# Changes at the interface of an antibody Fv and a halobacterial output domain

The target is a halobacterial output domain-containing protein from Natronoarchaeum, and the sequence used may be a single domain of it. The site is an acidic surface of short helices and loops, interspersed with hydrophobic side chains.

Target sequence: MSSTALSDESARTVAEKVVDAISDAEGEAATELTPPLYDAIDPEALDAVTESMNSEGTIAFEYCGHEVRVDGDGEISIDG

Starting Fv: VH: QVQLVQSGAEVKKPGSSVKVSCKASGYTFTSAFINWVRQAPGQGLEWMGRVNPYNGRADYAEKFKKRVTITADKSTSTAYMELSSLRSEDTAVYYCARQSNLYGYFDYWGQGTLVTVSS VL: EIVLTQSPDFQSVTPKEKVTITCSANSAVNYLYWYQQKPDQSPKLWVHGTSNLASGVPSRFSGSGSGTDFTLTINSLEAEDAATYYCHHLEYSSSTFGGGTKVEIK

Modelled complex:
């Protein structure tokens, strides 16, 4: 499992990581999240901004009742 | 690599039913909706409905709601579309498509299944 | 219910010339998607989020628009671009396609 998981993790976009984190926090499958991510924030814009930020930059938004923060390294925190 | 493989072409008589399968591989089957879209010869794309494979819930286009049943079998990673009371106007290619939860669009499509309804 | 109206239904265009395809919604929509379909093939995602080109889509394509009016443009038509193009809108539990625009090489 580790090599496949590592490959999938390194290939995931920030938008994918956000959905996964919220899915885990909610205990819900991604198909059960309401609203879908694209109704809360433009996922391509999120990926583009975080890719262009330096490591000290952050972006924050609300999704599924959670405060989501993303830094320039692509690290995600929920309700921090 | 994500792949959706559909069952083969079918020839049906008016009044009968058809059940088309869509076998998914290369991803977690329960993580994304499977949509069904049809295309009559020389015509455009027409959305029929979708199923959430996680819980089996389906949403249907109003036009098809009384004649279509869309289901998913988690144990075989396969979605199904069954259309009943077939008429000649139901002659079409039927596609399954995976819906991106992130972006909403249909990112992977099956190869299509031709269903021909003729007397 | 959202209805998408594409125009024109059909275009025959000289190579290297510009192609413009429009898609109009009967009320404002947040996002619009475009698909390319060649004969006897499944549709392929072409443009998403109104203006983002899918992987492998040539830069001669561009998407634009907002509200009710959206456009797909090919700025210099190539032979391999001959296909039918569909706009697509997704609501939470339903979906709709435009009627399609067939593009041929003159």
């Amino acid at each position: 499992m580790s090599s496949t998981a590592l490959s999938d993790e390194s290939a995931r976009t920030v938008a994918e990581k956000v959905v996964d984190a919220i899915s885990d926090a909610e205990g819900e499958a991604a198909t059960e999240l309401t609203p879908p991510l694209y109704d809360a924030i433009d996922p391509e814009a999120l990926d583009a901004v975080t890719e262009s930020m330096n490591s000290e930059g952050t972006i924050a938004f609300e999704y599924c009742g959670h405060e989501v923060r993303v830094d320039g390294d692509g690290e995600i925190s929920i309700d921090g | 690599q994500v792949q959706l493989v559909q069952s083969g072409a079918e020839v049906k008589k008016p009044g009968s039913s058809v059940k088309v399968s869509c076998k998914a591989s290369g991803y977690t089957f329960t993580s994304a909706f499977i949509n069904w879209v049809r295309q009559a010869p020389g015509q455009g794309l027409e959305w029929m409905g979708r199923v959430n494979p996680y819980n089996g819930r389906a949403d249907y286009a109003e036009k098809f709601k009384k004649r279509v049943t869309i289901t998913a079998d988690k144990s075989t990673s396969t979605a199904y579309m069954e259309l009943s009371s077939l008429r000649s106007e139901d002659t079409a290619v039927y596609y399954c498509a995976r819906q991106s939860n992130l972006y909403g669009y249909f990112d992977y499509w099956g190869q299509g299944t031709l269903v021909t309804v003729s007397s | 219910e959202i209805v998408l109206t594409q125009s024109p239904d059909f275009q025959s265009v000289t190579p290297k010339e510009k192609v413009t395809i429009t898609c109009s919604a009967n009320s404002a929509v947040n996002y619009l998607y475009w698909y390319q379909q060649k004969p006897d093939q499944s549709p392929k995602l072409w443009v998403h989020g109104t203006s983002n080109l899918a992987s492998g889509v040539p830069s001669r394509f561009s998407g634009s628009g907002s509200g009710t009016d959206f456009t797909l443009t090919i700025n210099s038509l190539e032979a391999e671009d001959a296909a039918t193009y569909y706009c697509h809108h997704l609501e939470y539990s339903s979906s709709t396609f435009g009627g399609g625009t067939k593009v041929e090489i003159k």

All structures and outcomes here were computed, so every change in binding is a prediction and none is a measurement. Numbering runs sequentially along each chain. Each mutant was built on, and compared with, the best design up to that point, called the working design.

## Heavy-chain A32S

Heavy-chain Ala32, in CDR-H1, only grazed target Thr31. The A32S change was predicted to be neutral and was not kept. Serine grazed the same residue, its hydroxyl finding no partner on the target.

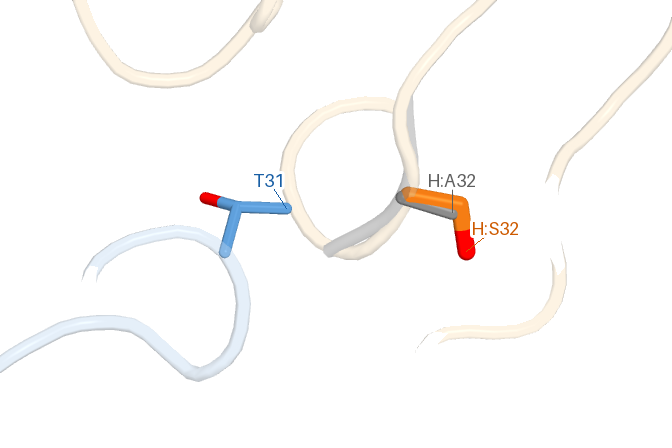
Heavy-chain A32S beside target Thr31, with the old side chain gray, the new one orange and the target blue. Each close-up shows one of several predicted models, with close polar atoms joined by dashes; the text follows the consensus of the predictions, so the two can differ.

## Heavy-chain Y54G + light-chain Y92N

Heavy-chain Tyr54, in CDR-H2, lay against target Ala29 and Glu32, while light-chain Tyr92, in CDR-L3, rested on target Thr34 and Pro36. Replacing both was predicted to diminish binding, and the mutant was dropped. It could not be placed reliably on the target. Losing two aromatic surfaces at once may have been the cost, but neither change was isolated.

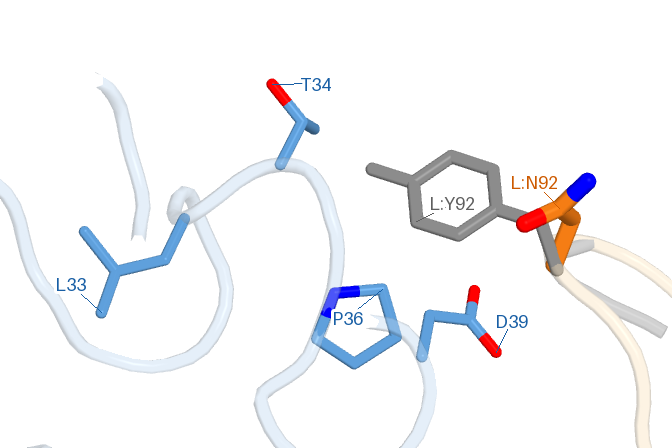
Light-chain Y92N, laid onto the working design's pose, with target Leu33, Thr34, Pro36 and Asp39.

## Heavy-chain T30E + L102M + light-chain L90G

Heavy-chain Thr30 brushed target Thr31, and heavy-chain Leu102, in CDR-H3, packed against target Glu16 and Val19. Light-chain Leu90 leaned on target Tyr38. The three changes were predicted to leave binding about the same and were not adopted.

Glu30 remained peripheral, and Gly90 gave up most of the Tyr38 contact. Met102 additionally reached target Ala15, while heavy-chain Tyr103 gained Ala15 packing and a hydrogen bond to target Thr13. Gains and losses may have cancelled.

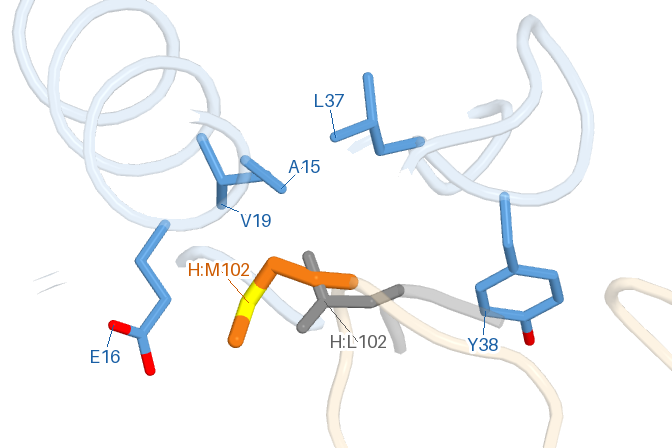
Heavy-chain L102M with target Ala15, Glu16, Val19, Leu37 and Tyr38.

## Heavy-chain S31R + F33I + N52Q

Heavy-chain Ser31 skimmed target Ala30 and Thr31, and heavy-chain Phe33 packed on Thr31. Heavy-chain Asn52 also lay against Thr31, hydrogen-bonding to it and to target Glu32. The combination was predicted to be deleterious and was discarded. No dependable pose emerged, so contacts cannot explain the result, though a longer amide at 52 might misalign those hydrogen bonds.

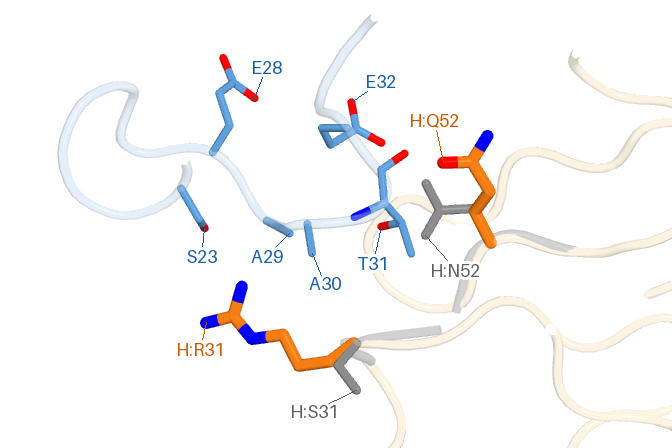
Heavy-chain S31R + N52Q, laid onto the working design's pose, with target Ser23 and Glu28 through Glu32.

## Light-chain H48L + N52D + L90V

Light-chain His48, a framework residue, packed against and hydrogen-bonded to target Glu44, which light-chain Asn52 touched only lightly. Light-chain Leu90 contacted target Tyr38. This mutant was predicted to destabilize the complex and was set aside. Its placement was uncertain, but chemistry suggests a reason: leucine cannot replace histidine's hydrogen bond, and aspartate would bring a negative charge near Glu44.

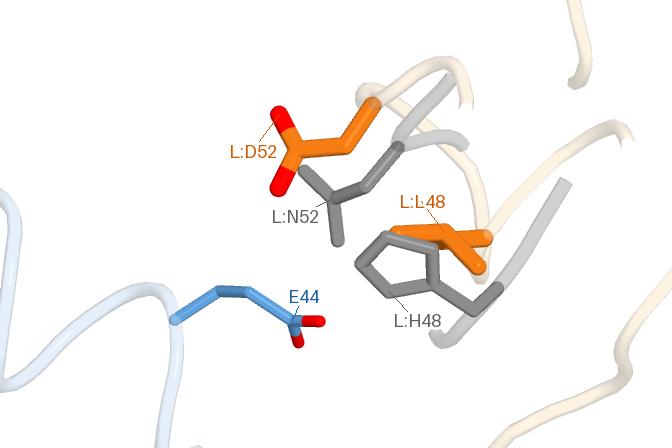
Light-chain H48L + N52D, laid onto the working design's pose, with target Glu44.

## Heavy-chain G104P + light-chain Y31L + Y92G

Heavy-chain Gly104, in CDR-H3, hardly reached target Tyr38. Light-chain Tyr31, in CDR-L1, packed on Tyr38 and hydrogen-bonded to its backbone, and light-chain Tyr92 lay on target Thr34 and Pro36. Together the changes were predicted to boost binding greatly, and the mutant became the working design.

Pro104 now packed on Tyr38, Leu31 met target Asp42, and the Gly92 backbone hydrogen-bonded to Tyr38 and target Asp39. Heavy-chain Asn52 traded its packing on target Thr31 for a hydrogen bond to that residue's backbone, and heavy-chain Asn101 gained Thr31 packing. Removing the tyrosines may have let CDR-L3 approach more closely while proline stiffened CDR-H3. The credit belongs to the set.

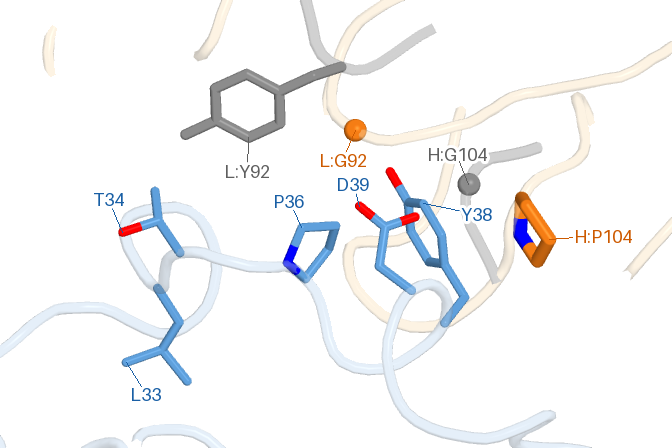
Light-chain Y92G and heavy-chain G104P with target Leu33, Thr34, Pro36, Tyr38 and Asp39.

## Heavy-chain N101V + L102I

In CDR-H3, heavy-chain Asn101 sat against target Ala30 and Thr31, and heavy-chain Leu102 against target Glu16 and Val19. The pair of changes was predicted to be beneficial and was carried forward.

Val101 kept the same partners, Ile102 added target Ala15, and heavy-chain Tyr103 formed a hydrogen bond to target Thr13. Valine plausibly suits the methyl groups of Ala30 and Thr31 better than a polar amide does. The Ala15 and Thr13 contacts had also appeared in the neutral mutant containing L102M, so they alone may not explain the gain.

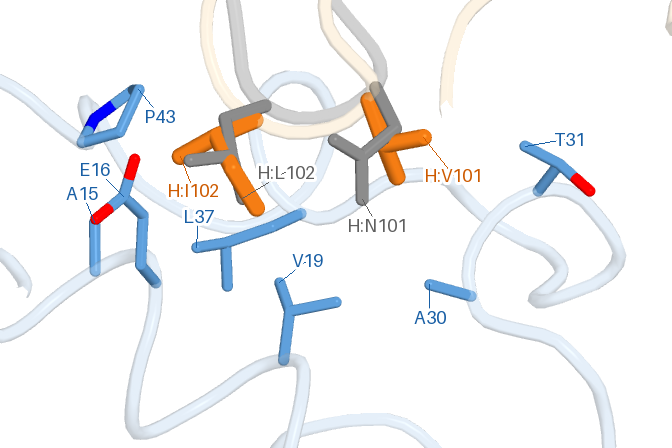
Heavy-chain N101V + L102I with target Ala15, Glu16, Val19, Ala30, Thr31, Leu37 and Pro43.

## Heavy-chain I102V

Heavy-chain Ile102 packed on target Ala15, Glu16 and Val19. Shortening it to valine was predicted to stabilize the complex, and this became the working design.

Val102 retained all those partners. Heavy-chain Tyr103 gained packing on Glu16, and light-chain Tyr33 gained a hydrogen bond to target Glu44. A more compact branched side chain probably let its neighbors settle closer to the target.

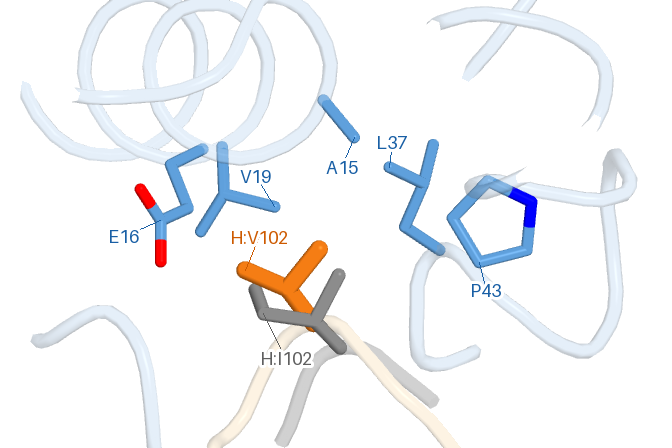
Heavy-chain I102V with target Ala15, Glu16, Val19, Leu37 and Pro43.

## Heavy-chain F33L + Y103A + Y108S

Heavy-chain Phe33 packed on target Thr31, and heavy-chain Tyr108 brushed target Met1. Heavy-chain Tyr103 hydrogen-bonded to target Thr13 and Asp47 while lying against Ala15, Glu16, Pro43 and Glu44. The mutant was far inferior by the score and was rejected.

The pose shifted. Leu33 still met Thr31, but Ser108 had no lasting contact and Ala103 packed only on target Tyr38. Heavy-chain Gln99 lost its hydrogen bond to Tyr38. Removing the ring that bridged two target helices was the likeliest cause.

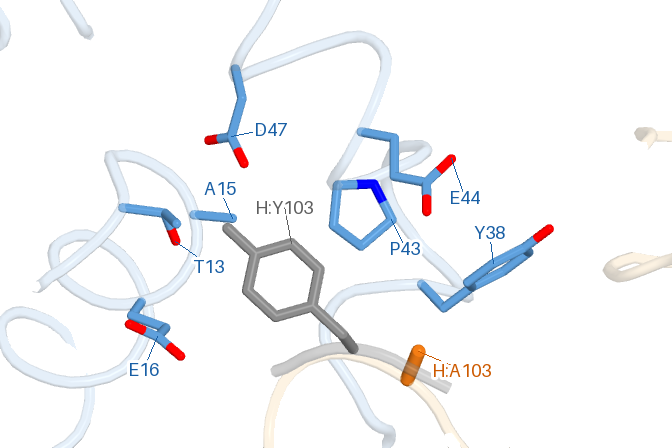
Heavy-chain Y103A with target Thr13, Ala15, Glu16, Tyr38, Pro43, Glu44 and Asp47.

## Heavy-chain A32V

Heavy-chain Ala32 still made only glancing contact with target Thr31. Valine here was predicted to be neutral and was not retained. Like serine, it stayed at the margin, and added packing of heavy-chain Tyr103 on target Thr13 brought no evident benefit.

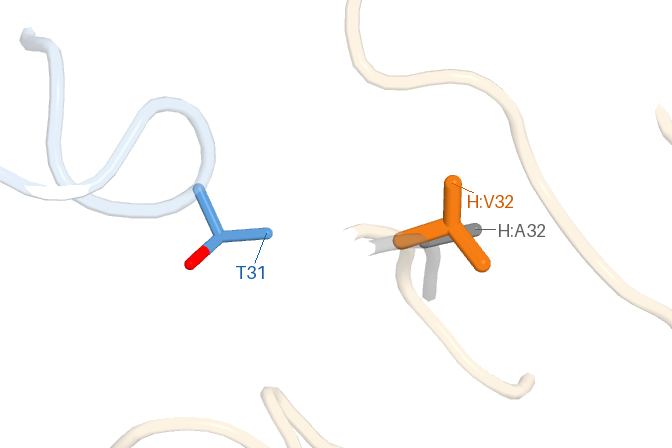
Heavy-chain A32V beside target Thr31.

## Light-chain N30Q

Light-chain Asn30, in CDR-L1, had no persistent contact with the target. With glutamine, predicted binding was essentially unchanged, and the working design stood. The longer amide found no steady partner either.

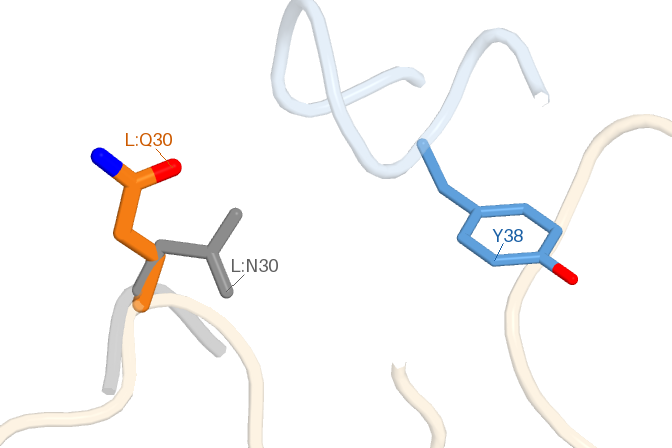
Light-chain N30Q with target Tyr38.

## Light-chain G92M

Light-chain Gly92 hydrogen-bonded through its backbone to target Tyr38 and Asp39. Methionine was predicted to diminish binding, so glycine stayed.

Met92 packed on target Pro36 but lost those bonds, and heavy-chain Asn52 lost its bond to the backbone of target Thr31. The original tyrosine had likewise touched Pro36 without making the backbone bonds, suggesting that a bulky side chain holds this loop away.

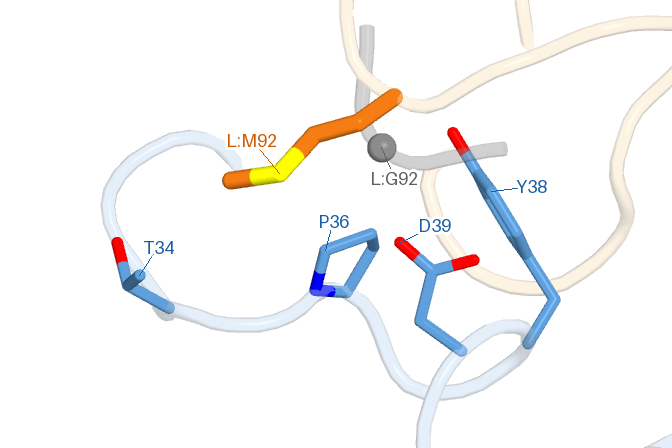
Light-chain G92M with target Thr34, Pro36, Tyr38 and Asp39.

## Heavy-chain F33Q + Q99W + Y103W

Heavy-chain Phe33 rested on target Thr31, heavy-chain Gln99 hydrogen-bonded to target Tyr38, and heavy-chain Tyr103 spanned the helices bearing target Glu16 and Asp47. These changes were predicted to be strongly deleterious and were not kept.

In a shifted pose, Trp99 both bonded to and packed on Tyr38, but Gln33 scarcely reached Thr31. Trp103 retained only target Pro43 and Glu44, losing the bonds to Thr13 and Asp47. Heavy-chain Val101 moved off target Ala30 and Thr31. An aromatic ring at 103 may not suffice without tyrosine's shape and hydroxyl.

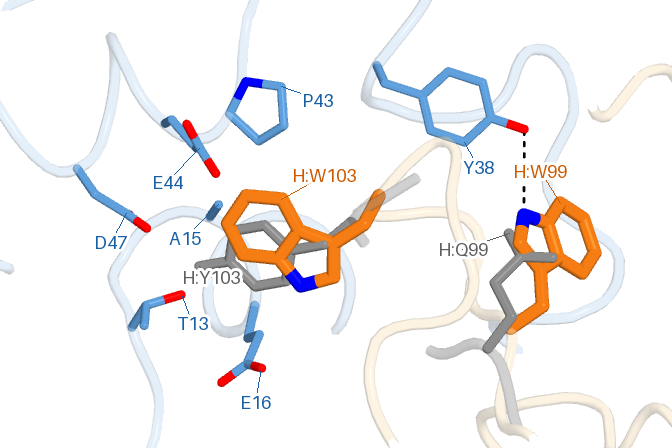
Heavy-chain Q99W + Y103W with target Thr13, Ala15, Glu16, Tyr38, Pro43, Glu44 and Asp47.

## Heavy-chain F33L + Y103E + light-chain N52G

Heavy-chain Phe33 contacted target Thr31, and heavy-chain Tyr103 bonded to target Thr13 and Asp47. Light-chain Asn52 had by now acquired a hydrogen bond to target Glu44. The mutant was predicted to destabilize the complex severely and was dropped.

The pose moved again. Leu33 kept Thr31, Gly52 lost contact, and Glu103 lay on target Tyr38 and Pro43, close to Asp42. Charge repulsion probably compounded the lost hydrogen bonds.

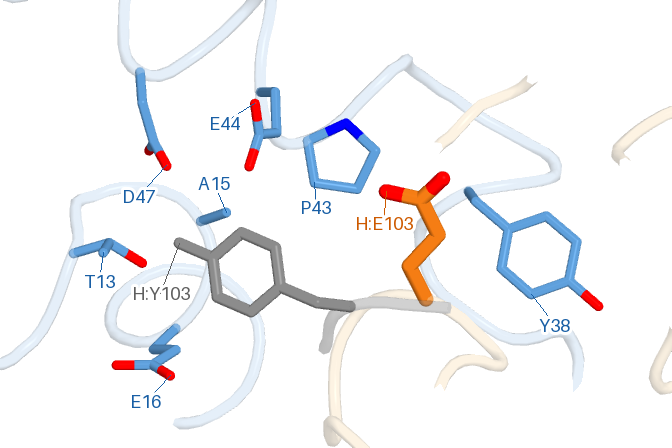
Heavy-chain Y103E with target Thr13, Ala15, Glu16, Tyr38, Pro43, Glu44 and Asp47.

## Heavy-chain Y103E + light-chain G92Y + S94D

Heavy-chain Tyr103 linked target Thr13 and Asp47, light-chain Gly92 bonded to target Tyr38 and Asp39, and light-chain Ser94 had no stable partner. Changing all three was predicted to diminish binding sharply, and the working design was retained.

With the pose displaced, Glu103 packed on Tyr38 near the like charge of target Glu44. Neither Tyr92 nor Asp94 held a steady contact. Heavy-chain Phe33 was intact this time, supporting position 103 as a shared cause of the large losses, although G92Y probably contributed here.

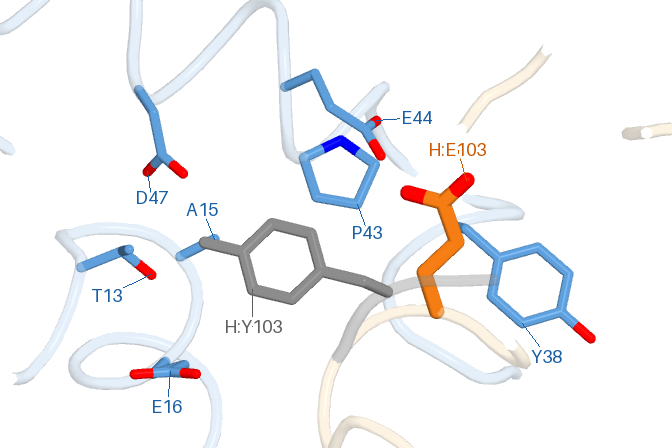
Heavy-chain Y103E among target Thr13, Ala15, Glu16, Tyr38, Pro43, Glu44 and Asp47.

## Heavy-chain Y54V

Heavy-chain Tyr54 packed on target Ala29 and Glu32. Valine was predicted to be neutral and was not adopted. It kept Ala29 and released Glu32, suggesting that the full ring was dispensable in this design.

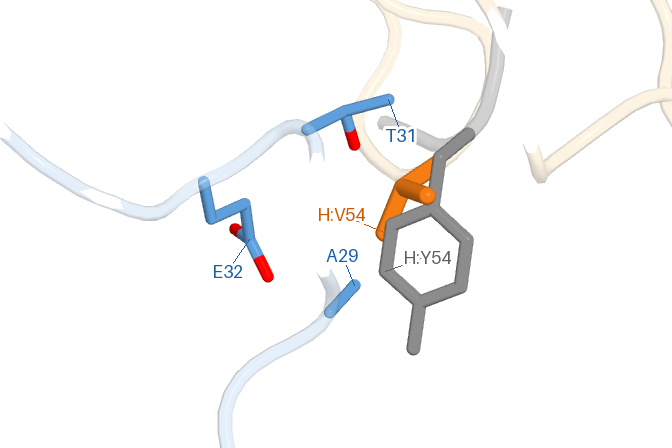
Heavy-chain Y54V with target Ala29, Thr31 and Glu32.

## The best design and what the target favors

The best design came from the I102V step. Relative to the start, it carried heavy-chain N101V + L102V + G104P and light-chain Y31L + Y92G. Its interface was modelled with confidence, and it was far superior to the starting Fv by the score.

Final Fv: VH: QVQLVQSGAEVKKPGSSVKVSCKASGYTFTSAFINWVRQAPGQGLEWMGRVNPYNGRADYAEKFKKRVTITADKSTSTAYMELSSLRSEDTAVYYCARQSVVYPYFDYWGQGTLVTVSS VL: EIVLTQSPDFQSVTPKEKVTITCSANSAVNLLYWYQQKPDQSPKLWVHGTSNLASGVPSRFSGSGSGTDFTLTINSLEAEDAATYYCHHLEGSSSTFGGGTKVEIK

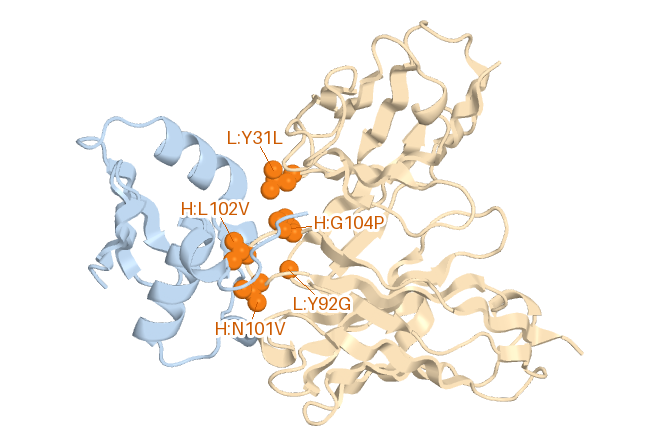
The whole final complex, with the target pale blue, the binder pale orange and side chains that differ from the start as orange spheres.

The predictions favored a CDR-H3 with compact hydrophobic residues around one tyrosine. Heavy-chain Val101 covered target Ala30 and Thr31, Val102 fitted Ala15, Glu16 and Val19, and Pro104 lay on Tyr38. Heavy-chain Tyr103 supplied a ring for packing and hydrogen bonds to target Thr13 and Asp47. Every mutant replacing it shifted the pose and fared far worse, although it was never changed alone.

Around this core, the models favored glycine at light-chain 92, with its backbone bonding to target Tyr38 and Asp39. Uncharged hydrogen-bond donors suited the acidic surface: light-chain Tyr33, His48, Asn52 and the Gly49 backbone at target Glu44, and heavy-chain Asn55 at Glu32. Heavy-chain Phe33 and Asn52 held target Thr31, while heavy-chain Gln99 and light-chain Leu90 met Tyr38.

Heavy-chain 32 and 54 and light-chain 30 tolerated the single changes tried, without gain. The predictions argued against bulk at light-chain 92, replacing heavy-chain Tyr103, and placing acidic side chains near target Asp42 and Glu44.